Tuning a minibinder against an Aquabacterium RNA-binding protein

The target is an RNA-binding protein from Aquabacterium sp., or possibly one domain of it: MALQKMTKDHFPLSFGVFKPVGHVVIAVRDDAAARSLSDALGEEGFADDEVLCFTAAEMAHHLQELLPGVGTAAGFGSEIQSMRQYERMARHEGRGWVVVFSPDEEAHERIRNLAASHGATLVNKYNRLTVEELL

The starting design is a 79-residue minibinder: LEELVEELRTAGPHVRLNFNREEMIALIRYLKEQYDRGDERIRRQVIELIRLLLERAKEQNEDQYRFLKRLVDFYFFNN

Co-folded model of the target and the binder:
């Protein structure tokens, strides 16, 4: 089954919980760093529809709309805590975000290295069964 | 199925399971269907995947482990 690319208007959910399988979710210090990283990924060859850039306000807004739907039955704490953590990082810390569609392992080191050079503090790759913290 | 086993076999110690309760139920029900309908190769893959899931959950999250173990007991052993 082919994985679908996330769009800014469609956050992939699994039973109400954000689960962008095949994507790498990256948090950086601010909106400018997110734009800079997004541009750098484009220069590395990622297509325009493979790299999504969110300001802190945009990411906070999207997550705030989704969080009420997760319910108490949805998690063991860790998955819901990730959504809440992402929302707090966006809202309280003003962090910017980049989400990269990269289902294949080949590009993960490049993405991690480029994200780190742009000040990323969170780089999470979503697989079907697991999440890999690349930083 | 084979891809899922490989995902867990190659996962490093810092890679965590990413399942909510509903996803675990759906996964275990699916694995039971595959086990019942499958040949010996598929049954071995189901058993291996369950083993890897339980092992990883036990290392990472006692609540995940207990819930997953209960699902496995229920669907595979009628407990």
């Amino acid at each position: 089954m082919a994985l679908q690319k996330m769009t800014k208007d469609h956050f992939p959910l699994s039973f109400g919980v954000f689960k962008p399988v095949g994507h790498v979710v990256i948090a950086v210090r601010d909106d400018a760093a997110a734009r800079s990283l997004s541009d750098a990924l484009g220069e590395e060859g990622f297509a325009d529809d493979e790299v999504l850039c969110f300001t802190a306000a945009e990411m906070a807004h999207h997550l705030q709309e989704l969080l009420p739907g997760v319910g108490t039955a949805a998690g063991f704490g860790s998955e819901i805590q990730s959504m809440r953590q992402y929302e707090r990082m966006a809202r309280h810390e003003g962090r910017g975000w980049v989400v990269v569609f990269s289902p294949d392992e080949e590009a993960h080191e490049r993405i991690r290295n480029l994200a780190a050079s742009h000040g990323a503090t969170l780089v999470n790759k979503y697989n079907r069964l697991t999440v890999e913290e690349l930083l | 199925l084979e891809e899922l086993v490989e995902e867990l076999r190659t996962a490093g110690p810092h890679v965590r399971l990413n399942f909510n309760r509903e996803e675990m139920i759906a996964l275990i029900r699916y694995l039971k269907e595959q086990y019942d309908r499958g040949d010996e190769r598929i049954r071995r893959q189901v058993i291996e995947l369950i083993r890897l899931l339980l092992e990883r959950a036990k290392e990472q999250n006692e609540d995940q482990y207990r819930f997953l173990k209960r699902l496995v007991d229920f669907y595979f052993f009628n407990n």

The site includes a target strand running through T130, V131, E132 and E133, the preceding loop with R128 and L129, and a helix bearing E79 and S82. Neighbouring target loops contribute S14, F15, K19 and the stretch from A73 to F76. All structures here are computed, and every binding outcome is a prediction from a modelled interface. Each design is compared with the current lead, initially the starting sequence.

The first change to the binder is H14R, at a loop histidine with no steady target contact. The predicted outcome for binding is no change. The arginine forms a salt bridge with target E133, pairs backbones with it and hydrogen-bonds to the backbone of L135. Exposed polar contacts compete with water, which may explain why they earn so little.

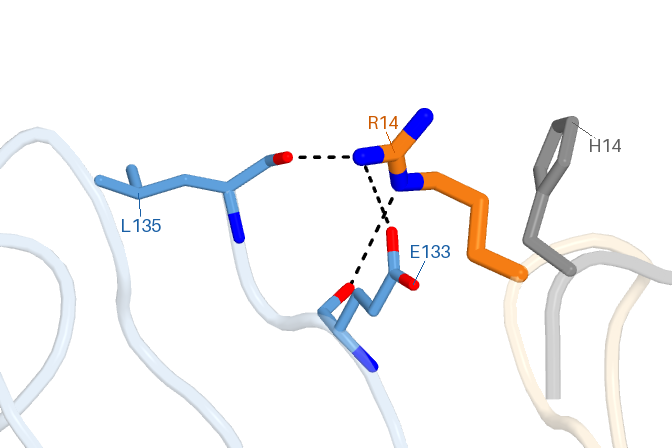
H14R beside target E133 and L135, with the old side chain gray, the new one orange and target residues blue. Here and below, any dashes link polar atoms that lie close in one sampled model; the text counts only contacts that most of the models share.

Binder R16, on the strand, hydrogen-bonds to target S82, forms a salt bridge with E133, and both packs and pairs backbones with V131. According to the structural model, R16T leaves binding essentially unaffected. Threonine keeps only the backbone pairing, suggesting that the main chain matters more here than the long charged side chain.

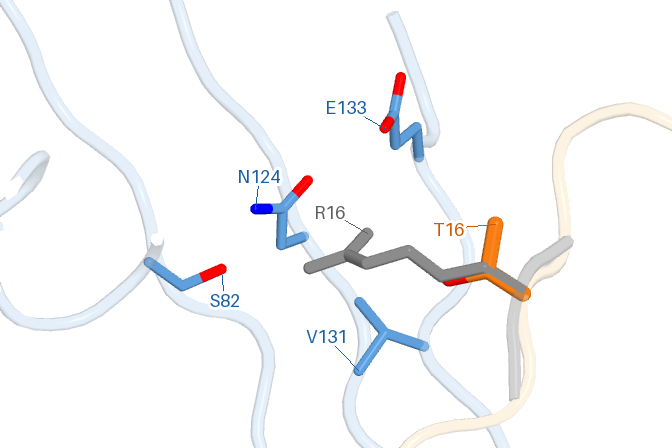
R16T with target S82, V131 and E133.

Next comes E23Y, in the binder's second helix, where glutamate hydrogen-bonds to target S14, forms a salt bridge with K19 and lies against both of them and F15. This design is predicted to bind more loosely than the current lead. Tyrosine retains only the F15 contact. Binder N18 and N20 pick up target E79, but that apparently cannot replace an acid placed beside a lysine and a serine hydroxyl.

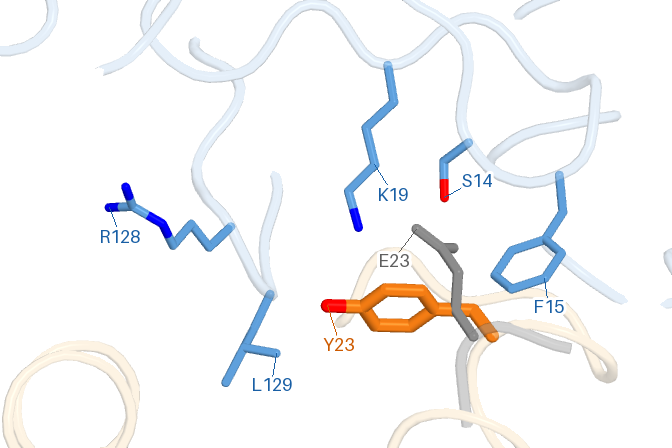
E23Y with target S14, F15 and K19.

The swap L4F replaces a leucine in the binder's first helix that rests on target R128 and L129. The predicted outcome is a decline in binding. Phenylalanine touches the same residues, so the contacts do not explain the loss; a rigid ring may simply fit less well.

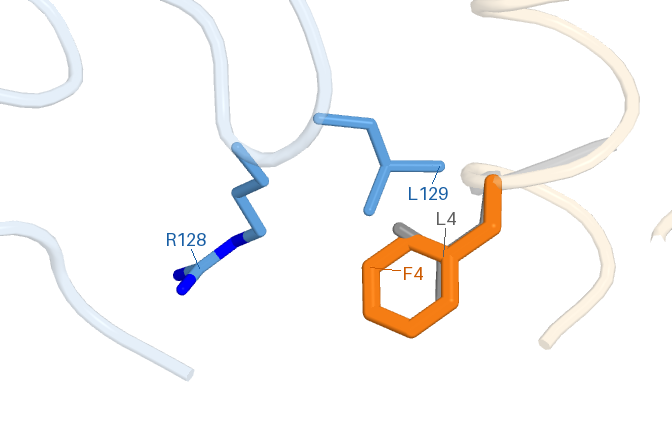
L4F against target R128 and L129.

L17, on the binder's strand, only grazes target L129 and T130. According to the model, L17M decreases binding. Methionine brushes the same pair and also S78, which offers no clear explanation. Its more flexible chain may support the strand less well.

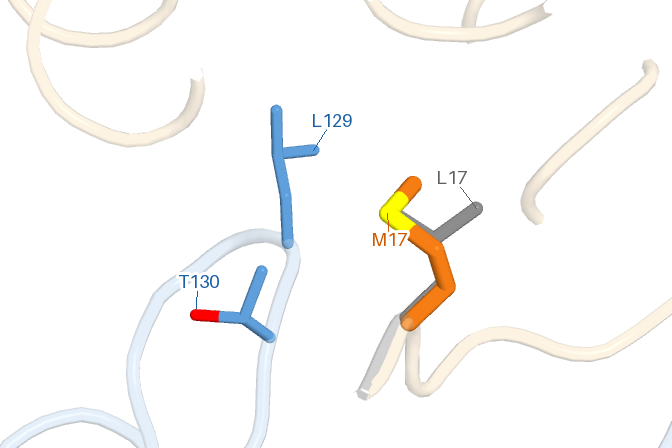
L17M near target L129 and T130.

R21Y changes a residue in the binder's second helix that pairs backbones with target A74 and leans on F76. In predicted binding, the design is indistinguishable from the current lead. Tyrosine lies against target G75 and F76 without the A74 bond, perhaps trading a polar contact for packing of similar worth.

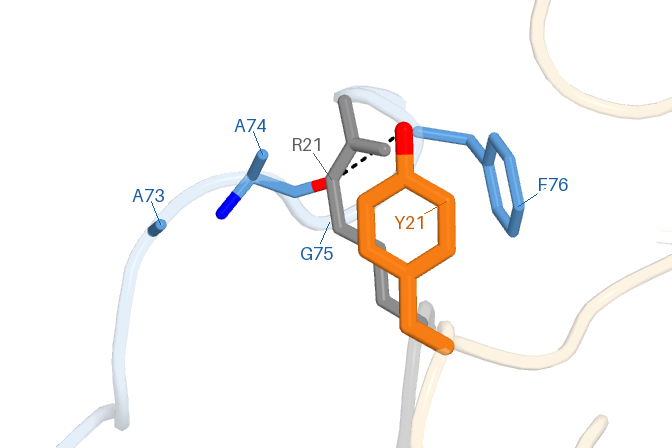
R21Y with target A74, G75 and F76.

Binder N18 sits in the loop after the strand, hydrogen-bonding through its backbone to target K19 and L129 and touching T130 and V131. The swap is N18I, and the predicted outcome is weaker binding. Isoleucine keeps those contacts and adds packing against target K19, E79 and L129. A greasy, branched side chain may be unwelcome among these charges, or may strain a loop shape that suits asparagine.

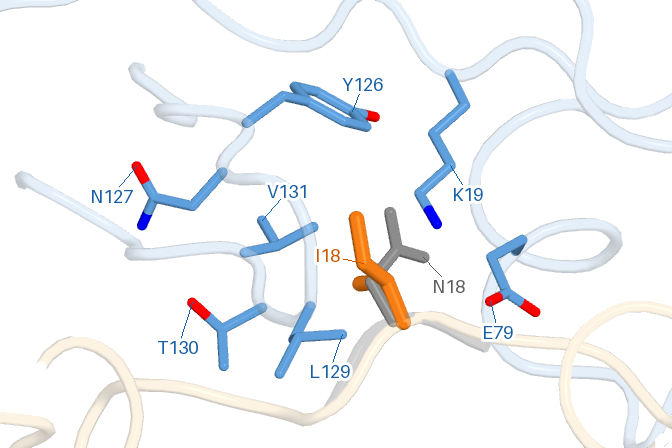
N18I among target K19, E79, L129, T130 and V131.

In the same binder loop, N20 hydrogen-bonds to the backbone of target S14 and touches A74. According to the model, N20F decreases binding. The ring gives up both contacts for target F15 and V17, while binder E3 gains a salt bridge with target R128. The small polar side chain seems to anchor the loop better than added hydrophobic surface does.

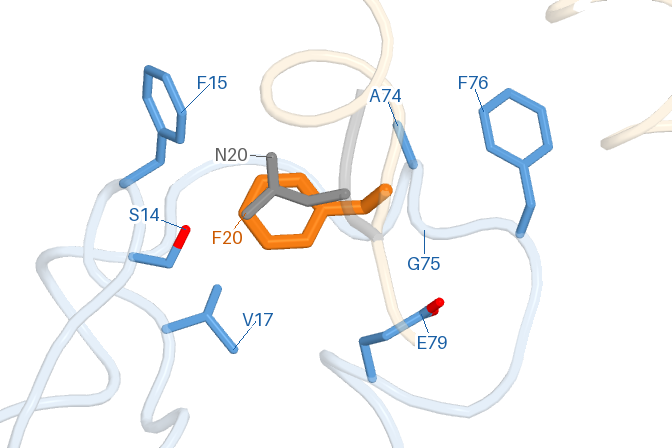
N20F with target S14, F15, V17 and A74.

E40D shortens an acid in the binder's third helix that makes no lasting contact with the target. Predicted binding is about the same as for the current lead. Aspartate is equally out of reach and keeps the charge, so little effect would be expected.

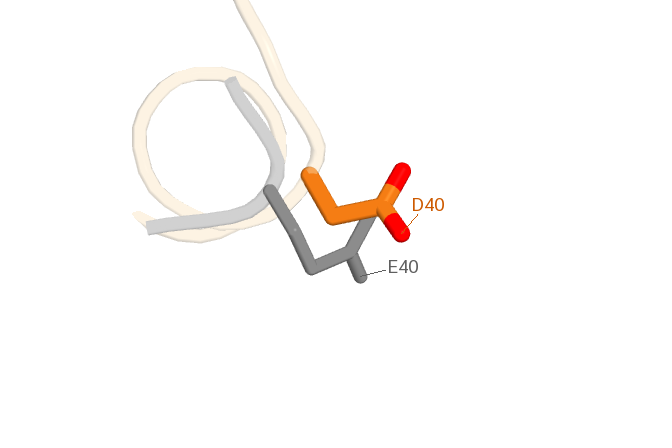
E40D, with no target residue close enough to be drawn.

Back in the binder's first helix, L8F replaces a leucine that sits against target L129. The predicted outcome is a decline. Phenylalanine reaches target L129 and T130, and binder H14 gains backbone pairing with target E133. However, binder L4 loses its hold on target R128 and L129, and binder E7 loses its bond to the L129 backbone. The larger ring probably pushes its neighbours off the target.

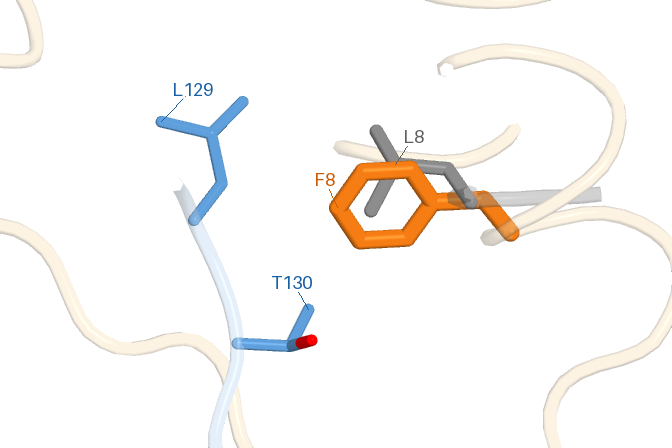
L8F against target L129 and T130.

Binder E22, in the second helix, touches target F15. According to the model, E22Y leaves binding about the same. Tyrosine keeps F15 and adds A74, while binder R21 gains contact with target A74 and a hydrogen bond to the A73 backbone. The position seems tolerant, though the extra contacts bring no clear benefit.

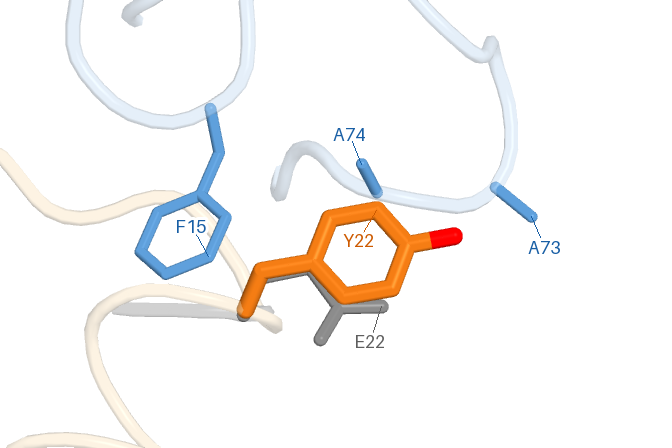
E22Y with target F15, A73 and A74.

E23R reverses the charge of the binder glutamate that engages target S14, F15 and K19. This design is predicted to bind far more loosely than the current lead. The model finds no reliable placement for it, so its contacts cannot be read. Repulsion between the arginine and target K19, where there was a salt bridge, is a plausible cause.

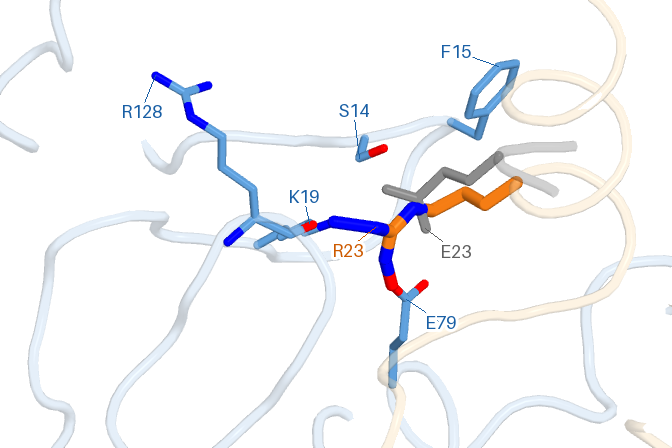
E23R near target S14, F15 and K19.

The swap V15T alters a residue on the binder's strand that lies against target T130 and E132. The predicted outcome is an improvement, and this design becomes the current lead. Threonine keeps both contacts, and binder H14 now pairs backbones with target E133. That bond also appeared with H14R and L8F, so it is unlikely to be the whole explanation. Threonine retains valine's strand-friendly branching, and its hydroxyl may better suit these polar neighbours.

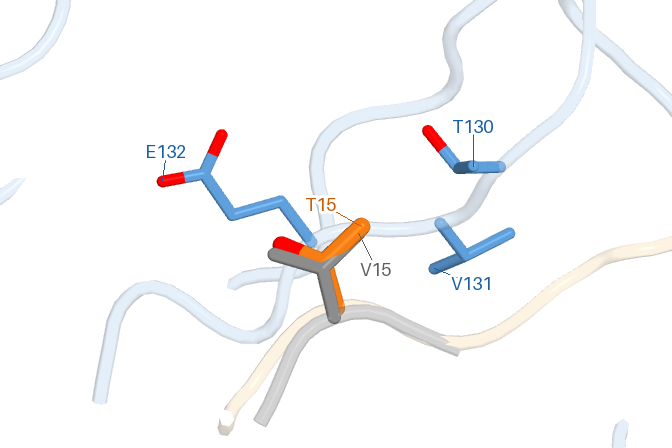
V15T beside target T130, V131 and E132.

With T15 in place, the next swap is F67Y, at a ring in the binder's fourth helix that meets target F76. According to the model, binding is essentially unaffected. Tyrosine still meets F76, although binder R21 loses a hydrogen bond to the backbone of target G75. Either ring appears to serve.

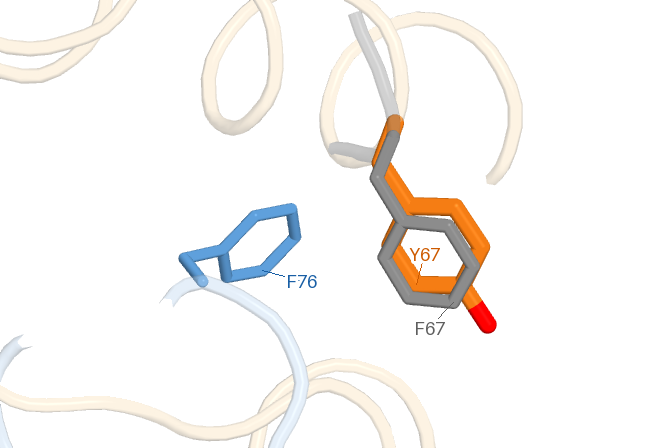
F67Y against target F76.

E23V puts a small hydrophobic residue in place of the binder glutamate linked to target S14, F15 and K19. Binding is expected to be looser than for the current lead. Valine keeps only F15. Binder F19, N20 and R21 also lose their hydrogen bonds to target E79, S14 and A74, respectively, despite new contacts nearby with target E79 and A73. All the replacements tried here remove the negative charge, which points to the acid as the important feature.

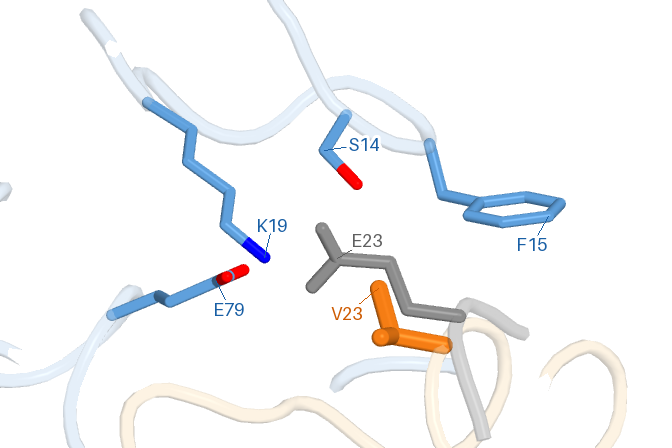
E23V with target S14, F15, K19 and E79.

In the binder's loop, F19 rests on target L129 and hydrogen-bonds through its backbone to E79. The swap is F19L, and the predicted outcome is an improvement, making this the current lead, with T15 retained. Leucine keeps both contacts, and binder R21 gains a hydrogen bond to the backbone of target A73. E22Y produced that bond without benefit, so a better fit of the smaller side chain may be the reason.

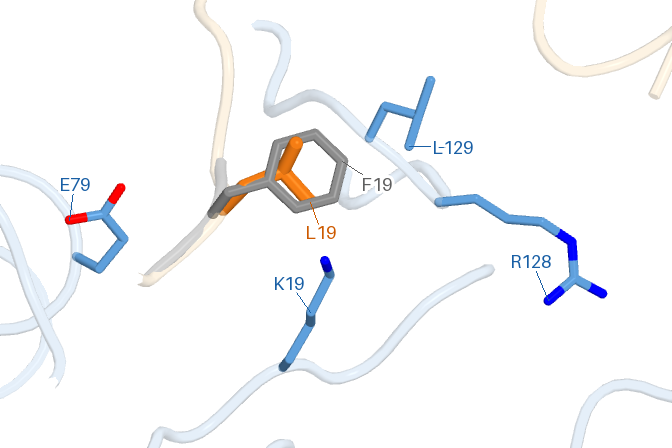
F19L with target E79 and L129.

N18V returns to the binder asparagine whose backbone bonds to target K19 and L129 and which touches T130 and V131. According to the model, it decreases binding. Valine keeps these contacts and adds target E79, with further packing gained by binder L17, R21 and D63. But binder N20 loses its hydrogen bond to target S14, and binder R21 those to target A73 and A74. As with isoleucine, a branched hydrophobic residue seems ill suited to this loop.

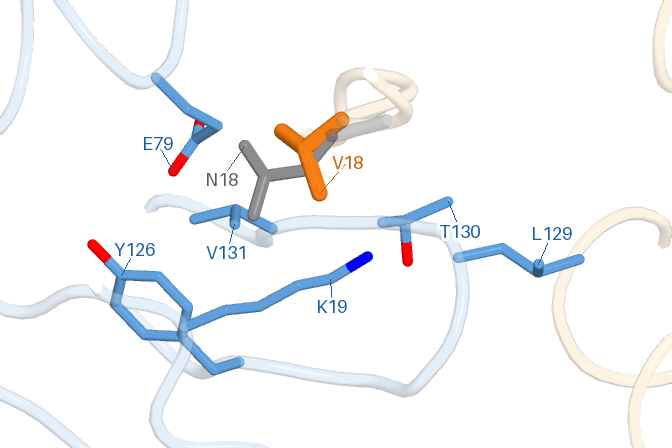
N18V among target K19, E79, L129, T130 and V131.

The best design overall carries V15T/F19L. It is predicted to bind far better than the start, with a confidently modelled interface: LEELVEELRTAGPHTRLNLNREEMIALIRYLKEQYDRGDERIRRQVIELIRLLLERAKEQNEDQYRFLKRLVDFYFFNN

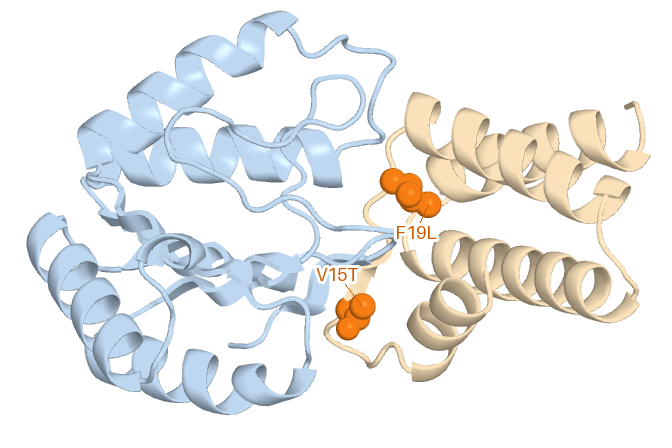
The final complex, with the target pale blue, the binder pale orange and the changed side chains as orange spheres.

For this target, the predictions favor a binder whose residues 14, 16 and 18 pair backbones with target E133, V131 and L129. Along that stretch, threonine is preferred to valine at binder position 15 and leucine to methionine at 17, while arginine at 14 or 16 adds little. Around target L129, the model prefers leucine to phenylalanine at binder positions 4, 8 and 19, with binder E7 hydrogen-bonding to the adjacent target backbone. Target F76 is covered by binder R21, M24, Q64 and an aromatic ring at 67, and tyrosine is tolerated at 21, 22 and 67.

The polar positions to preserve are binder N18 and N20 in the loop and, above all, the acid at 23 facing target S14 and K19. The predictions argue against branched hydrophobic residues at 18, a bulky ring at 20 and removing the charge at 23, especially reversing it. They favor small refinements of shape and polarity over simply adding contacts.